# Mutating a minibinder against a DUF6188 family protein

The target is a DUF6188 family protein from Intrasporangium.

Target sequence: MIPSLSDKVLEIAKLDFALMLWTEDNWQITLAGDAVIRRPDHVAERVDTTAQEDQPPESVRALIGRKITGLSVSDRGDLTLSLDDIVIECPVGVDYESWQLNGPRGEIIVCGPGGRLTEWGPRRD

Starting binder sequence: SKYYYEDPNLQEVERIRRKIKKLIKEAKEKGLDVEFYLDFARRYSEIPESPDPEEAIKELLELGEKRLKELEELLKKAEQ

The predicted pose of the binder on its target:
Amino acid sequence: MIPSLSDKVLEIAKLDFALMLWTEDNWQITLAGDAVIRRPDHVAERVDTTAQEDQPPESVRALIGRKITGLSVSDRGDLTLSLDDIVIECPVGVDYESWQLNGPRGEIIVCGPGGRLTEWGPRRD
Amino acid sequence: SKYYYEDPNLQEVERIRRKIKKLIKEAKEKGLDVEFYLDFARRYSEIPESPDPEEAIKELLELGEKRLKELEELLKKAEQ
């Protein structure tokens, strides 16, 4: 169900009312919940997922070029994305969706309120 | 039927969802009743179950634009 996305490289990272990440092979990761970026030797940084910014903060820009080493979803629906030693966490919310994955073949996985997952695709060519 | 991740209407619905989420958080912080606006997220999650997903997406786009305006007006009135 949940793709691992391991070995895929992030090409784009920005804030557009969510932390939005794209891989070079067109996976999109949207973190709309209370996302946190954890890096070695840094204080954990809460991402302002209500922001829309032309130039995102350094902690977000630092994600570009990084390789995904893991993607997991807890039983509750909390998402954890690993980029080598950088870890991004997006906990489940109660009122609205917390995260979404969009794949290049039309795959869609949405974590809705309370951690309910809805899955679409892939499309037939 | 086609899967919809590349559908520009679906992309816009998704962006509208994120903006509505932001405004709902704002309204809740001001103590406003937002229950009416939570329905939009439920409708999005039901698109795969629709007999005509393309039409459901178009209808949801129109609804989302309306909900954005209503939320913006609600928040504006709360500031007066």

All structures and binding effects here, however plausible, are computed predictions rather than measurements.

## 1. K19I+I47P

Problem: Binder Lys19, in helix 2, rests against target Phe17, and binder Ile47, in helix 3, against target Trp120. What does K19I+I47P do?

Solution: Predicted binding is reduced. Ile19 keeps its contact and Pro47 adds target Val110, but the binder shifts and its Tyr44 leaves target Trp120. Proline may disturb the helix backbone. Like every mutant that brings no improvement, this one is dropped and the baseline stays.

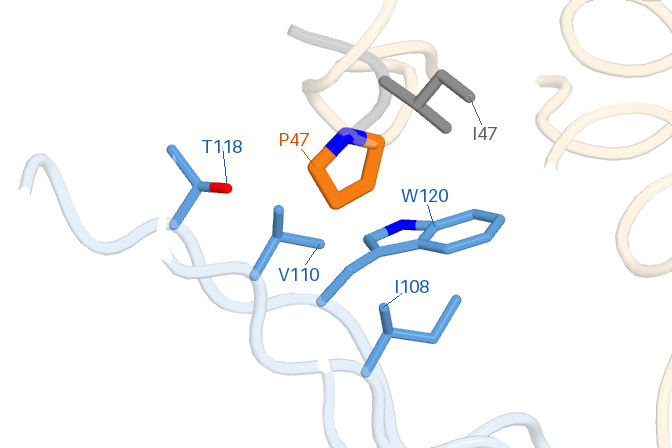
I47P near target Val110 and Trp120, with the old side chain gray (overlaid on the new pose), the new one orange and target residues blue. The close-ups each come from a single predicted structure, whose polar contacts are dashed; a bond that most other predictions lack is treated as absent in the text.

## 2. Y3D+Y5R

Problem: In binder helix 1, Tyr3 touches target Arg123, and Tyr5 touches target Gly103 and Arg123. How does Y3D+Y5R fare?

Solution: The mutant has reduced predicted binding. Asp3 meets target Arg123 without forming a salt bridge, while Arg5 moves to target Trp120 and hydrogen-bonds to the Gly121 backbone. Lost aromatic packing may be the cost.

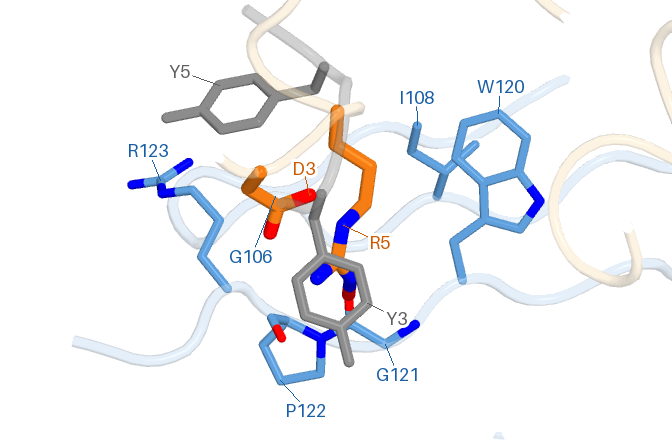
Y3D+Y5R, overlaid on the old binder, near target Trp120, Gly121 and Arg123.

## 3. R17F+P48Y

Problem: Binder Arg17, in helix 2, forms a salt bridge with target Glu97 and hydrogen bonds with Gln100 and Tyr96. Binder Pro48, in helix 3, lies on target Trp120. What follows from R17F+P48Y?

Solution: Predicted binding is greatly reduced. The pose changes, and Tyr48 spreads over target Ile108, Val110, Thr118 and Trp120. The binder's new Phe17 touches target Tyr96 and Glu97 but offers no charge or side-chain hydrogen bond, a likely liability.

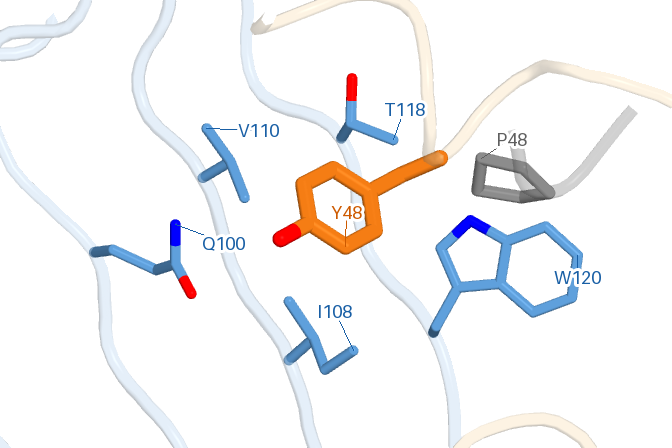
P48Y beside target Ile108, Val110, Thr118 and Trp120.

## 4. F40V+Y44E

Problem: In binder helix 3, Phe40 grazes target Tyr96, while Tyr44 hydrogen-bonds to target Gln100 and leans on Trp120. What is the effect of F40V+Y44E?

Solution: The pair reduces predicted binding. Neither new residue holds a contact, and the repositioned binder loses the salt bridge from Arg17 to target Glu97. Glutamate probably cannot replace a ring against tryptophan.

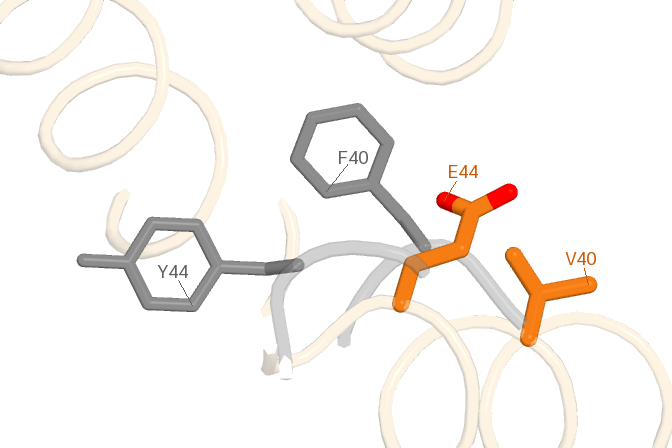
F40V+Y44E, overlaid on the old binder, with no target residue close enough to draw.

## 5. Y44H+I47M

Problem: Binder Tyr44 and Ile47 both lie against target Trp120, and Tyr44 also bonds to target Gln100. How does Y44H+I47M compare?

Solution: Predicted binding is sharply reduced. The binder shifts, and neither replacement stays in touch with the target. A smaller, more polar ring and a flexible methionine seem to cover this hydrophobic strand surface poorly.

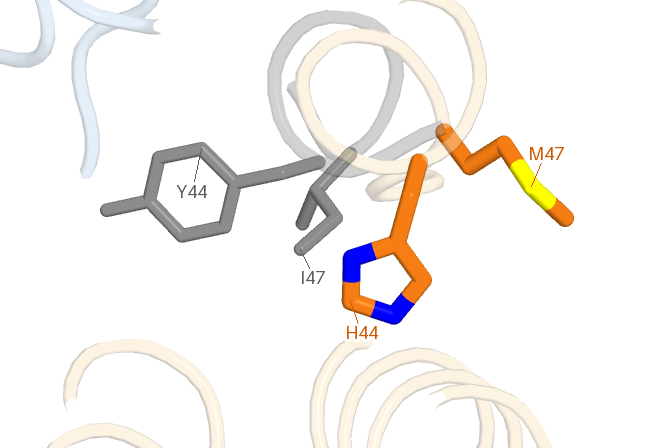
Y44H+I47M, overlaid on the old binder, with no target residue near enough to show.

## 6. E14R+K28M

Problem: In binder helix 2, Glu14 hydrogen-bonds to target Gln100, and Lys28 pairs with target Asp95. What happens with E14R+K28M?

Solution: Predicted binding is greatly reduced, and the complex is too uncertain for its contacts to be read. Reversing one charge and removing another could each do harm.

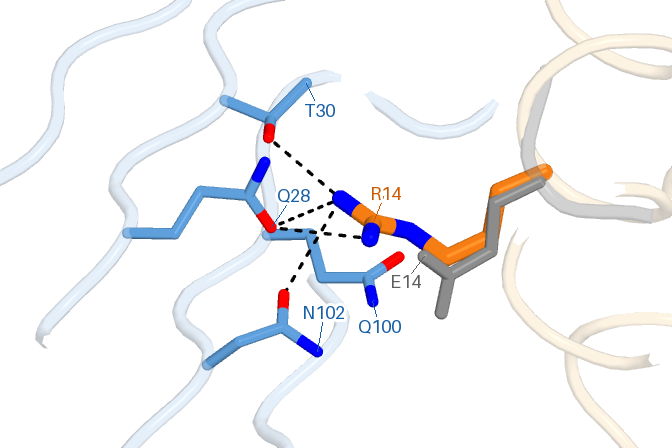
E14R with target Gln28, Thr30, Gln100 and Asn102.

## 7. L38A+Y44F

Problem: Binder Leu38, in helix 3, brushes target Asp95 and Tyr96, while binder Tyr44 engages target Gln100 and Trp120. What does L38A+Y44F change?

Solution: Predicted binding is reduced. Phe44 packs against target Val110 and Trp120 but has no hydroxyl to offer Gln100. That bond may matter, although Ala38, which only skims target Asp95, could share the blame.

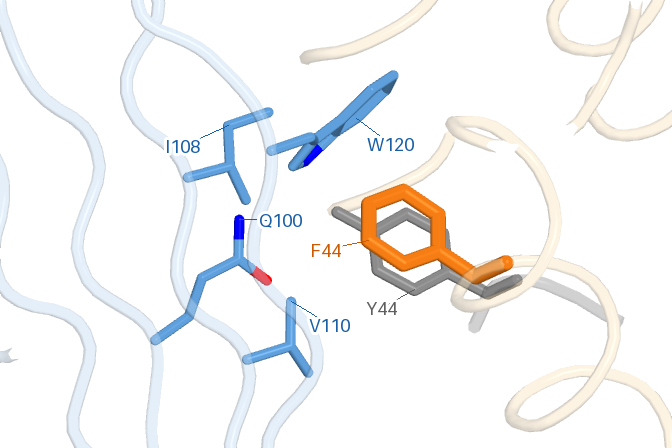
Y44F among target Gln100, Val110 and Trp120.

## 8. Y5R+K21R

Problem: Binder Tyr5 touches target Gly103 and Arg123. Binder Lys21, in helix 2, hydrogen-bonds to the target Ala32 backbone and lies against Ala32 and Tyr96. How does Y5R+K21R fare?

Solution: Predicted binding is improved, and this mutant becomes the baseline. Arg5 bonds to the target Asn26 backbone and touches Gly103, while Arg21 keeps the lysine's contacts. Arginine's long reach and hydrogen-bond donors plausibly suit backbone carbonyls, but neither mutation can be credited alone.

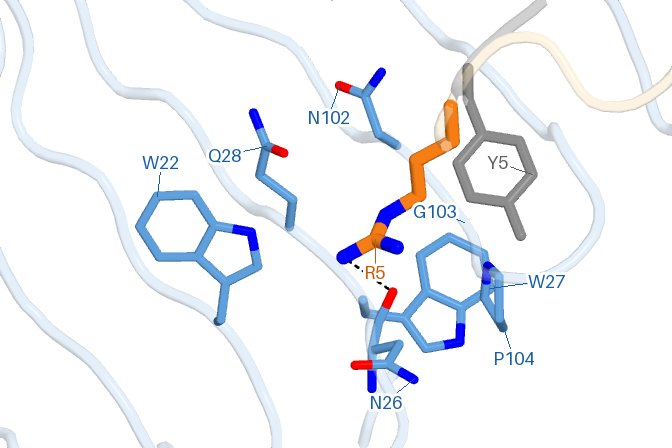
Y5R near target Asn26, Asn102 and Gly103.

## 9. Y3V+R21Q

Problem: Binder Tyr3 now rests on target Arg105, and binder Arg21 engages target Ala32 and Tyr96. What comes of Y3V+R21Q?

Solution: The mutant shows greatly reduced predicted binding. Val3 hardly reaches the target. Gln21 keeps target Tyr96 but loses Ala32, perhaps because it is too short, and binder Lys25 loses its salt bridge to target Asp34.

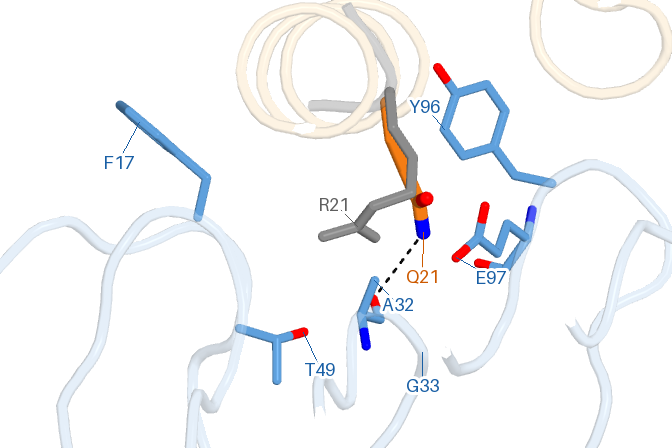
R21Q near target Ala32, Tyr96 and Glu97.

## 10. K2H+R21M

Problem: Binder Lys2, in helix 1, skims target Arg123 and Asp125, while binder Arg21 bonds to the target Ala32 backbone. What does K2H+R21M do?

Solution: Predicted binding is strongly reduced. The pose moves, with His2 just grazing target Asn26. Met21 lies on target Tyr96 but cannot donate a side-chain hydrogen bond, suggesting that packing alone is insufficient here.

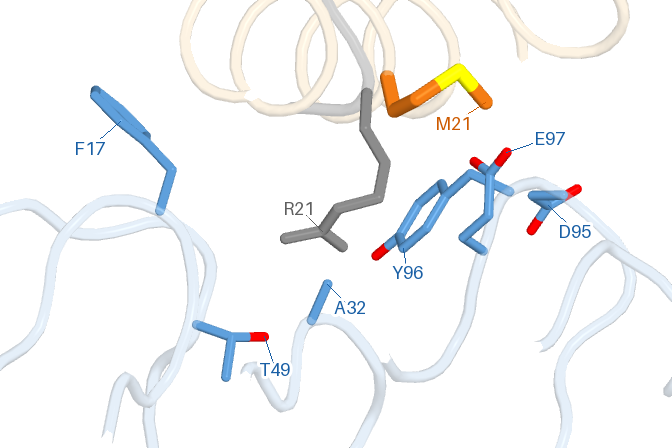
R21M near target Ala32, Asp95 and Tyr96.

## 11. R17K+K19I

Problem: Binder Arg17 links to target Glu97 and Gln100, and binder Lys19 lies on target Phe17. How does R17K+K19I compare?

Solution: Predicted binding is essentially unchanged, so the baseline stays. Lys17 preserves the salt bridge and hydrogen bond, and Ile19 the packing, so lysine appears an adequate substitute at 17. The tolerance of K19I also points to I47P as the problem in mutant 1.

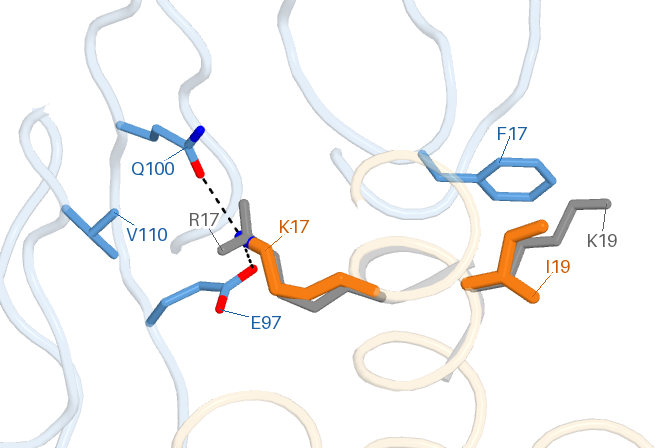
R17K+K19I with target Phe17, Glu97 and Gln100.

## 12. Y3D+K25F

Problem: Binder Tyr3 packs against target Arg105, and binder Lys25, in helix 2, pairs with target Asp34. What follows from Y3D+K25F?

Solution: Predicted binding is greatly reduced. Asp3 only brushes target Arg123, and Phe25 finds no lasting partner. Mutant 11 also loses the bridge to target Asp34 at no net cost, so that loss is probably not the whole explanation.

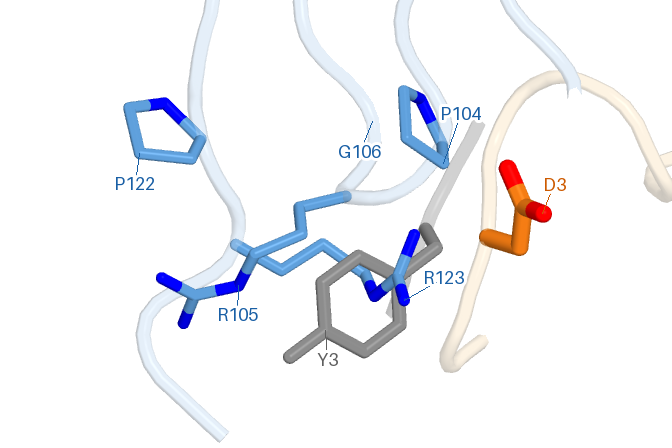
Y3D near target Arg105 and Arg123.

## 13. R5Y+P48Y

Problem: Binder Arg5 contacts target Asn26 and Gly103, and binder Pro48 sits on target Trp120. What is the effect of R5Y+P48Y?

Solution: This combination reduces predicted binding. Tyr5 keeps those contacts and adds target Gln28 and Asn102, while Tyr48 adds target Ile108. However, binder Glu14, Arg17 and Arg21 lose hydrogen bonds to target Asn102, Gln100 and Ala32, respectively, which may outweigh the extra packing.

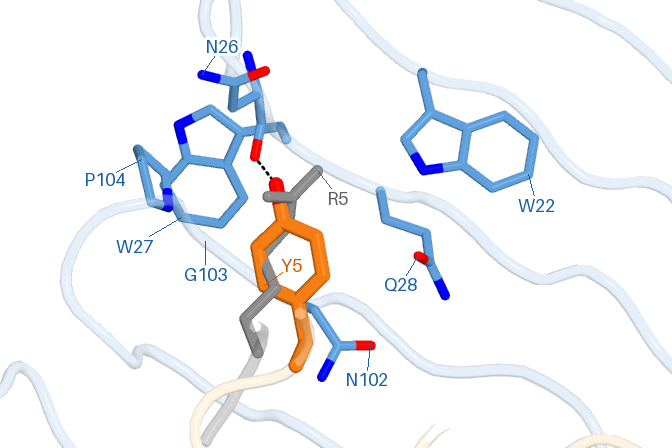
R5Y near target Asn26, Gln28, Asn102 and Gly103.

## 14. Y4N+R17H

Problem: Binder Tyr4, in helix 1, touches target Ile108, Trp120 and Arg123, while binder Arg17 engages target Glu97 and Gln100. How does Y4N+R17H fare?

Solution: Predicted binding is sharply reduced. The binder shifts and Asn4 loses contact. His17 hydrogen-bonds to target Glu97, but the salt bridge and the link to Gln100 disappear. Histidine is probably too short and too weakly charged for this role.

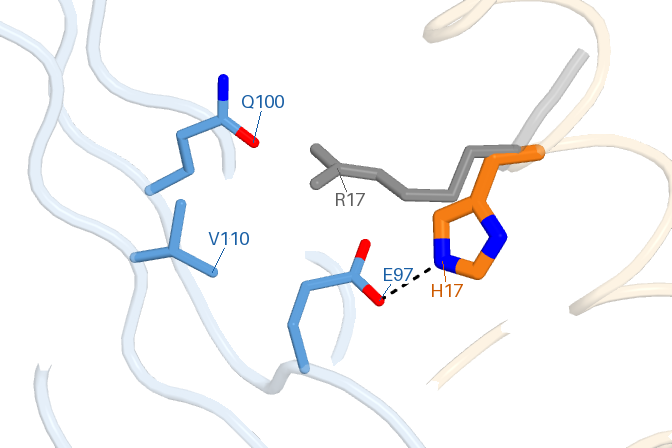
R17H with target Glu97, Gln100 and Val110.

## 15. L10H+R21Y

Problem: Binder Leu10, in helix 2, grazes target Ile108, and binder Arg21 holds target Ala32 and Tyr96. What happens with L10H+R21Y?

Solution: Again, predicted binding is greatly reduced. In an altered pose, His10 makes no stable contact and Tyr21 bonds to target Glu97. Like glutamine and methionine, tyrosine misses the target Ala32 backbone, strengthening the case that this bond matters.

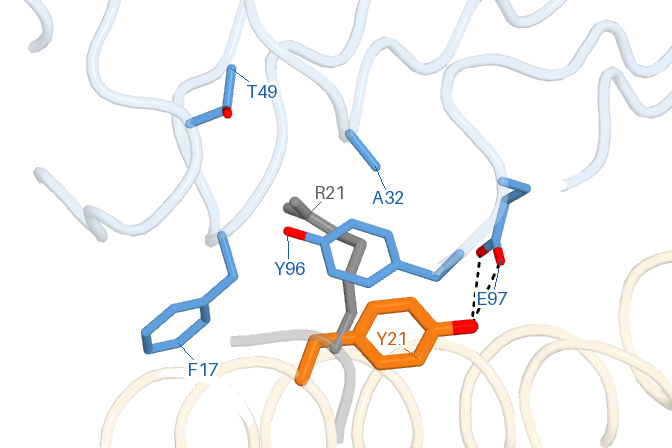
R21Y near target Ala32, Tyr96 and Glu97.

## 16. A41S+S45D

Problem: In binder helix 3, Ala41 lightly touches target Glu97, and Ser45 target Thr118 and Trp120. What does A41S+S45D do?

Solution: The mutant improves predicted binding and becomes the baseline. Ser41 remains marginal, Asp45 settles against target Thr118, and binder Tyr44 gains target Val110. Helix 3 may sit more snugly, though these modest changes do not reveal which mutation helps.

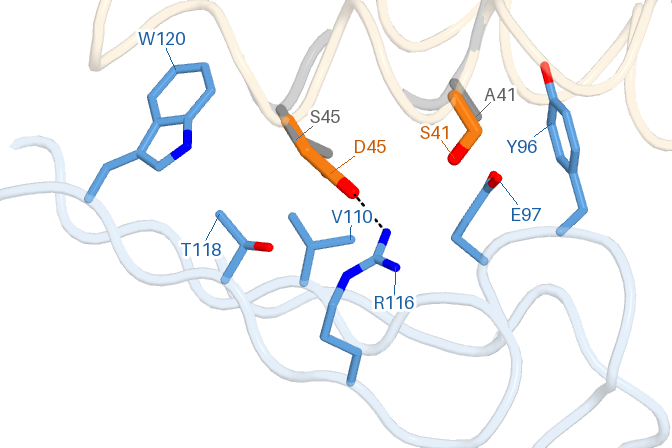
A41S+S45D near target Glu97, Val110, Thr118 and Trp120.

## 17. F40Y+P48F

Problem: Binder Phe40 has no lasting target contact, and binder Pro48 rests on target Trp120. How does F40Y+P48F compare?

Solution: Predicted binding is about unchanged, and the baseline is kept. Tyr40 stays out of contact. Phe48 covers target Ile108 and Trp120, but binder Tyr44 and Ile47 come off that tryptophan, so gains and losses may cancel.

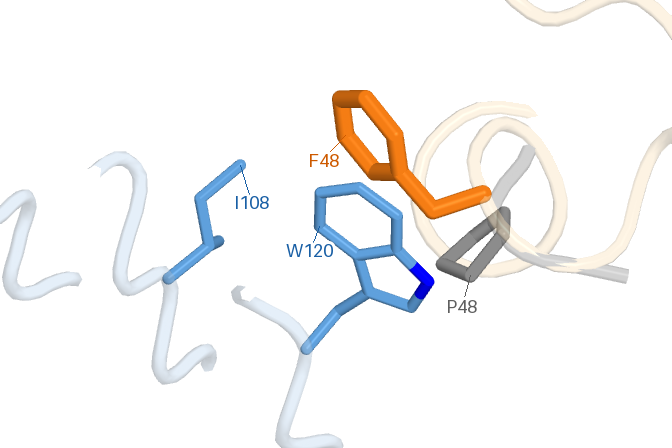
P48F beside target Ile108 and Trp120.

## 18. L38I+I47P

Problem: Binder Leu38 now packs against target Asp95, and binder Ile47 against target Trp120. What comes of L38I+I47P?

Solution: Predicted binding is strongly reduced. Pro47 keeps its contact and Ile38 loosens. The pose shifts, binder Arg17 loses target Glu97, and binder Asp45 comes close to that like charge. As in mutant 1, proline may unsettle helix 3.

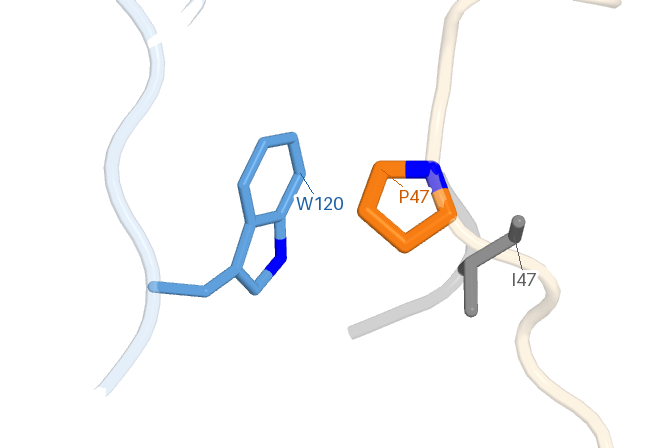
I47P beside target Trp120.

## 19. Y4E+I24V

Problem: Binder Tyr4 now touches target Arg105, Gly106 and Arg123, and binder Ile24, in helix 2, touches target Tyr96. What does Y4E+I24V change?

Solution: Predicted binding is effectively unchanged, so neither mutation is kept. Glu4 moves to target Trp22 and the shorter Val24 loses contact, suggesting that the original contacts are dispensable.

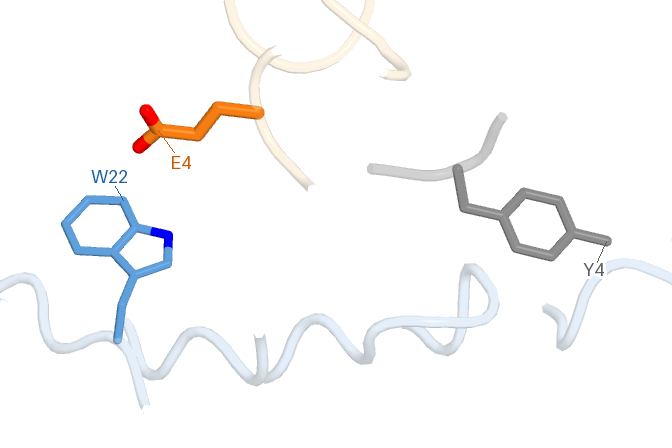
Y4E, overlaid on the old binder, beside target Trp22.

## What the target wants

The best design is mutant 16, carrying Y5R+K21R+A41S+S45D. Its modelled interface is confident, and its predicted binding is greatly improved over the start.

Final binder sequence: SKYYREDPNLQEVERIRRKIRKLIKEAKEKGLDVEFYLDFSRRYDEIPESPDPEEAIKELLELGEKRLKELEELLKKAEQ

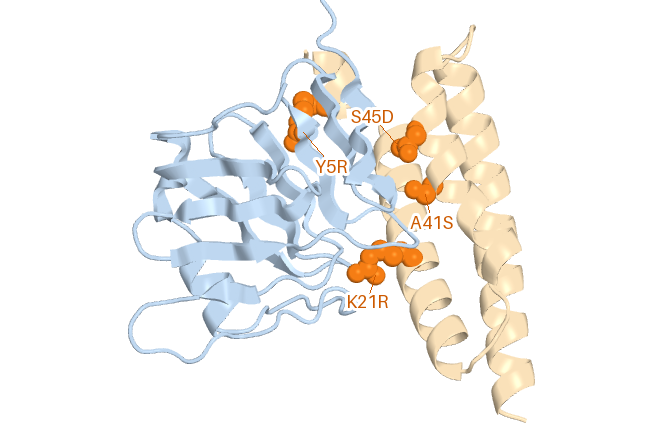
The final complex, with the target pale blue, the binder pale orange and side chains that differ from the start as orange spheres.

Along binder helix 2, the predictions favor long, charged side chains: arginine or lysine at 17 for target Glu97 and Gln100, arginine at 21 for the target Ala32 backbone, and glutamate at 14 for target Gln100 and Asn102. Binder Arg15 and Arg18, never mutated, pair with target Asp16, while binder Lys25 and Lys28 meet target Asp34 and Asp95.

In helix 3, they favor Tyr44, whose hydroxyl reaches target Gln100 and whose ring joins binder Ile47 and Pro48 on target Trp120, with Ser41 and Asp45 nearby. In helix 1, they favor Tyr3 and, when paired with Arg21, Arg5.

Because the mutations come in pairs, individual roles remain inferences. Still, the predictions argue against losing the positive charge at binder positions 17 or 21, replacing Tyr44, putting proline at 47, or adding bulky rings at the expense of hydrogen bonds.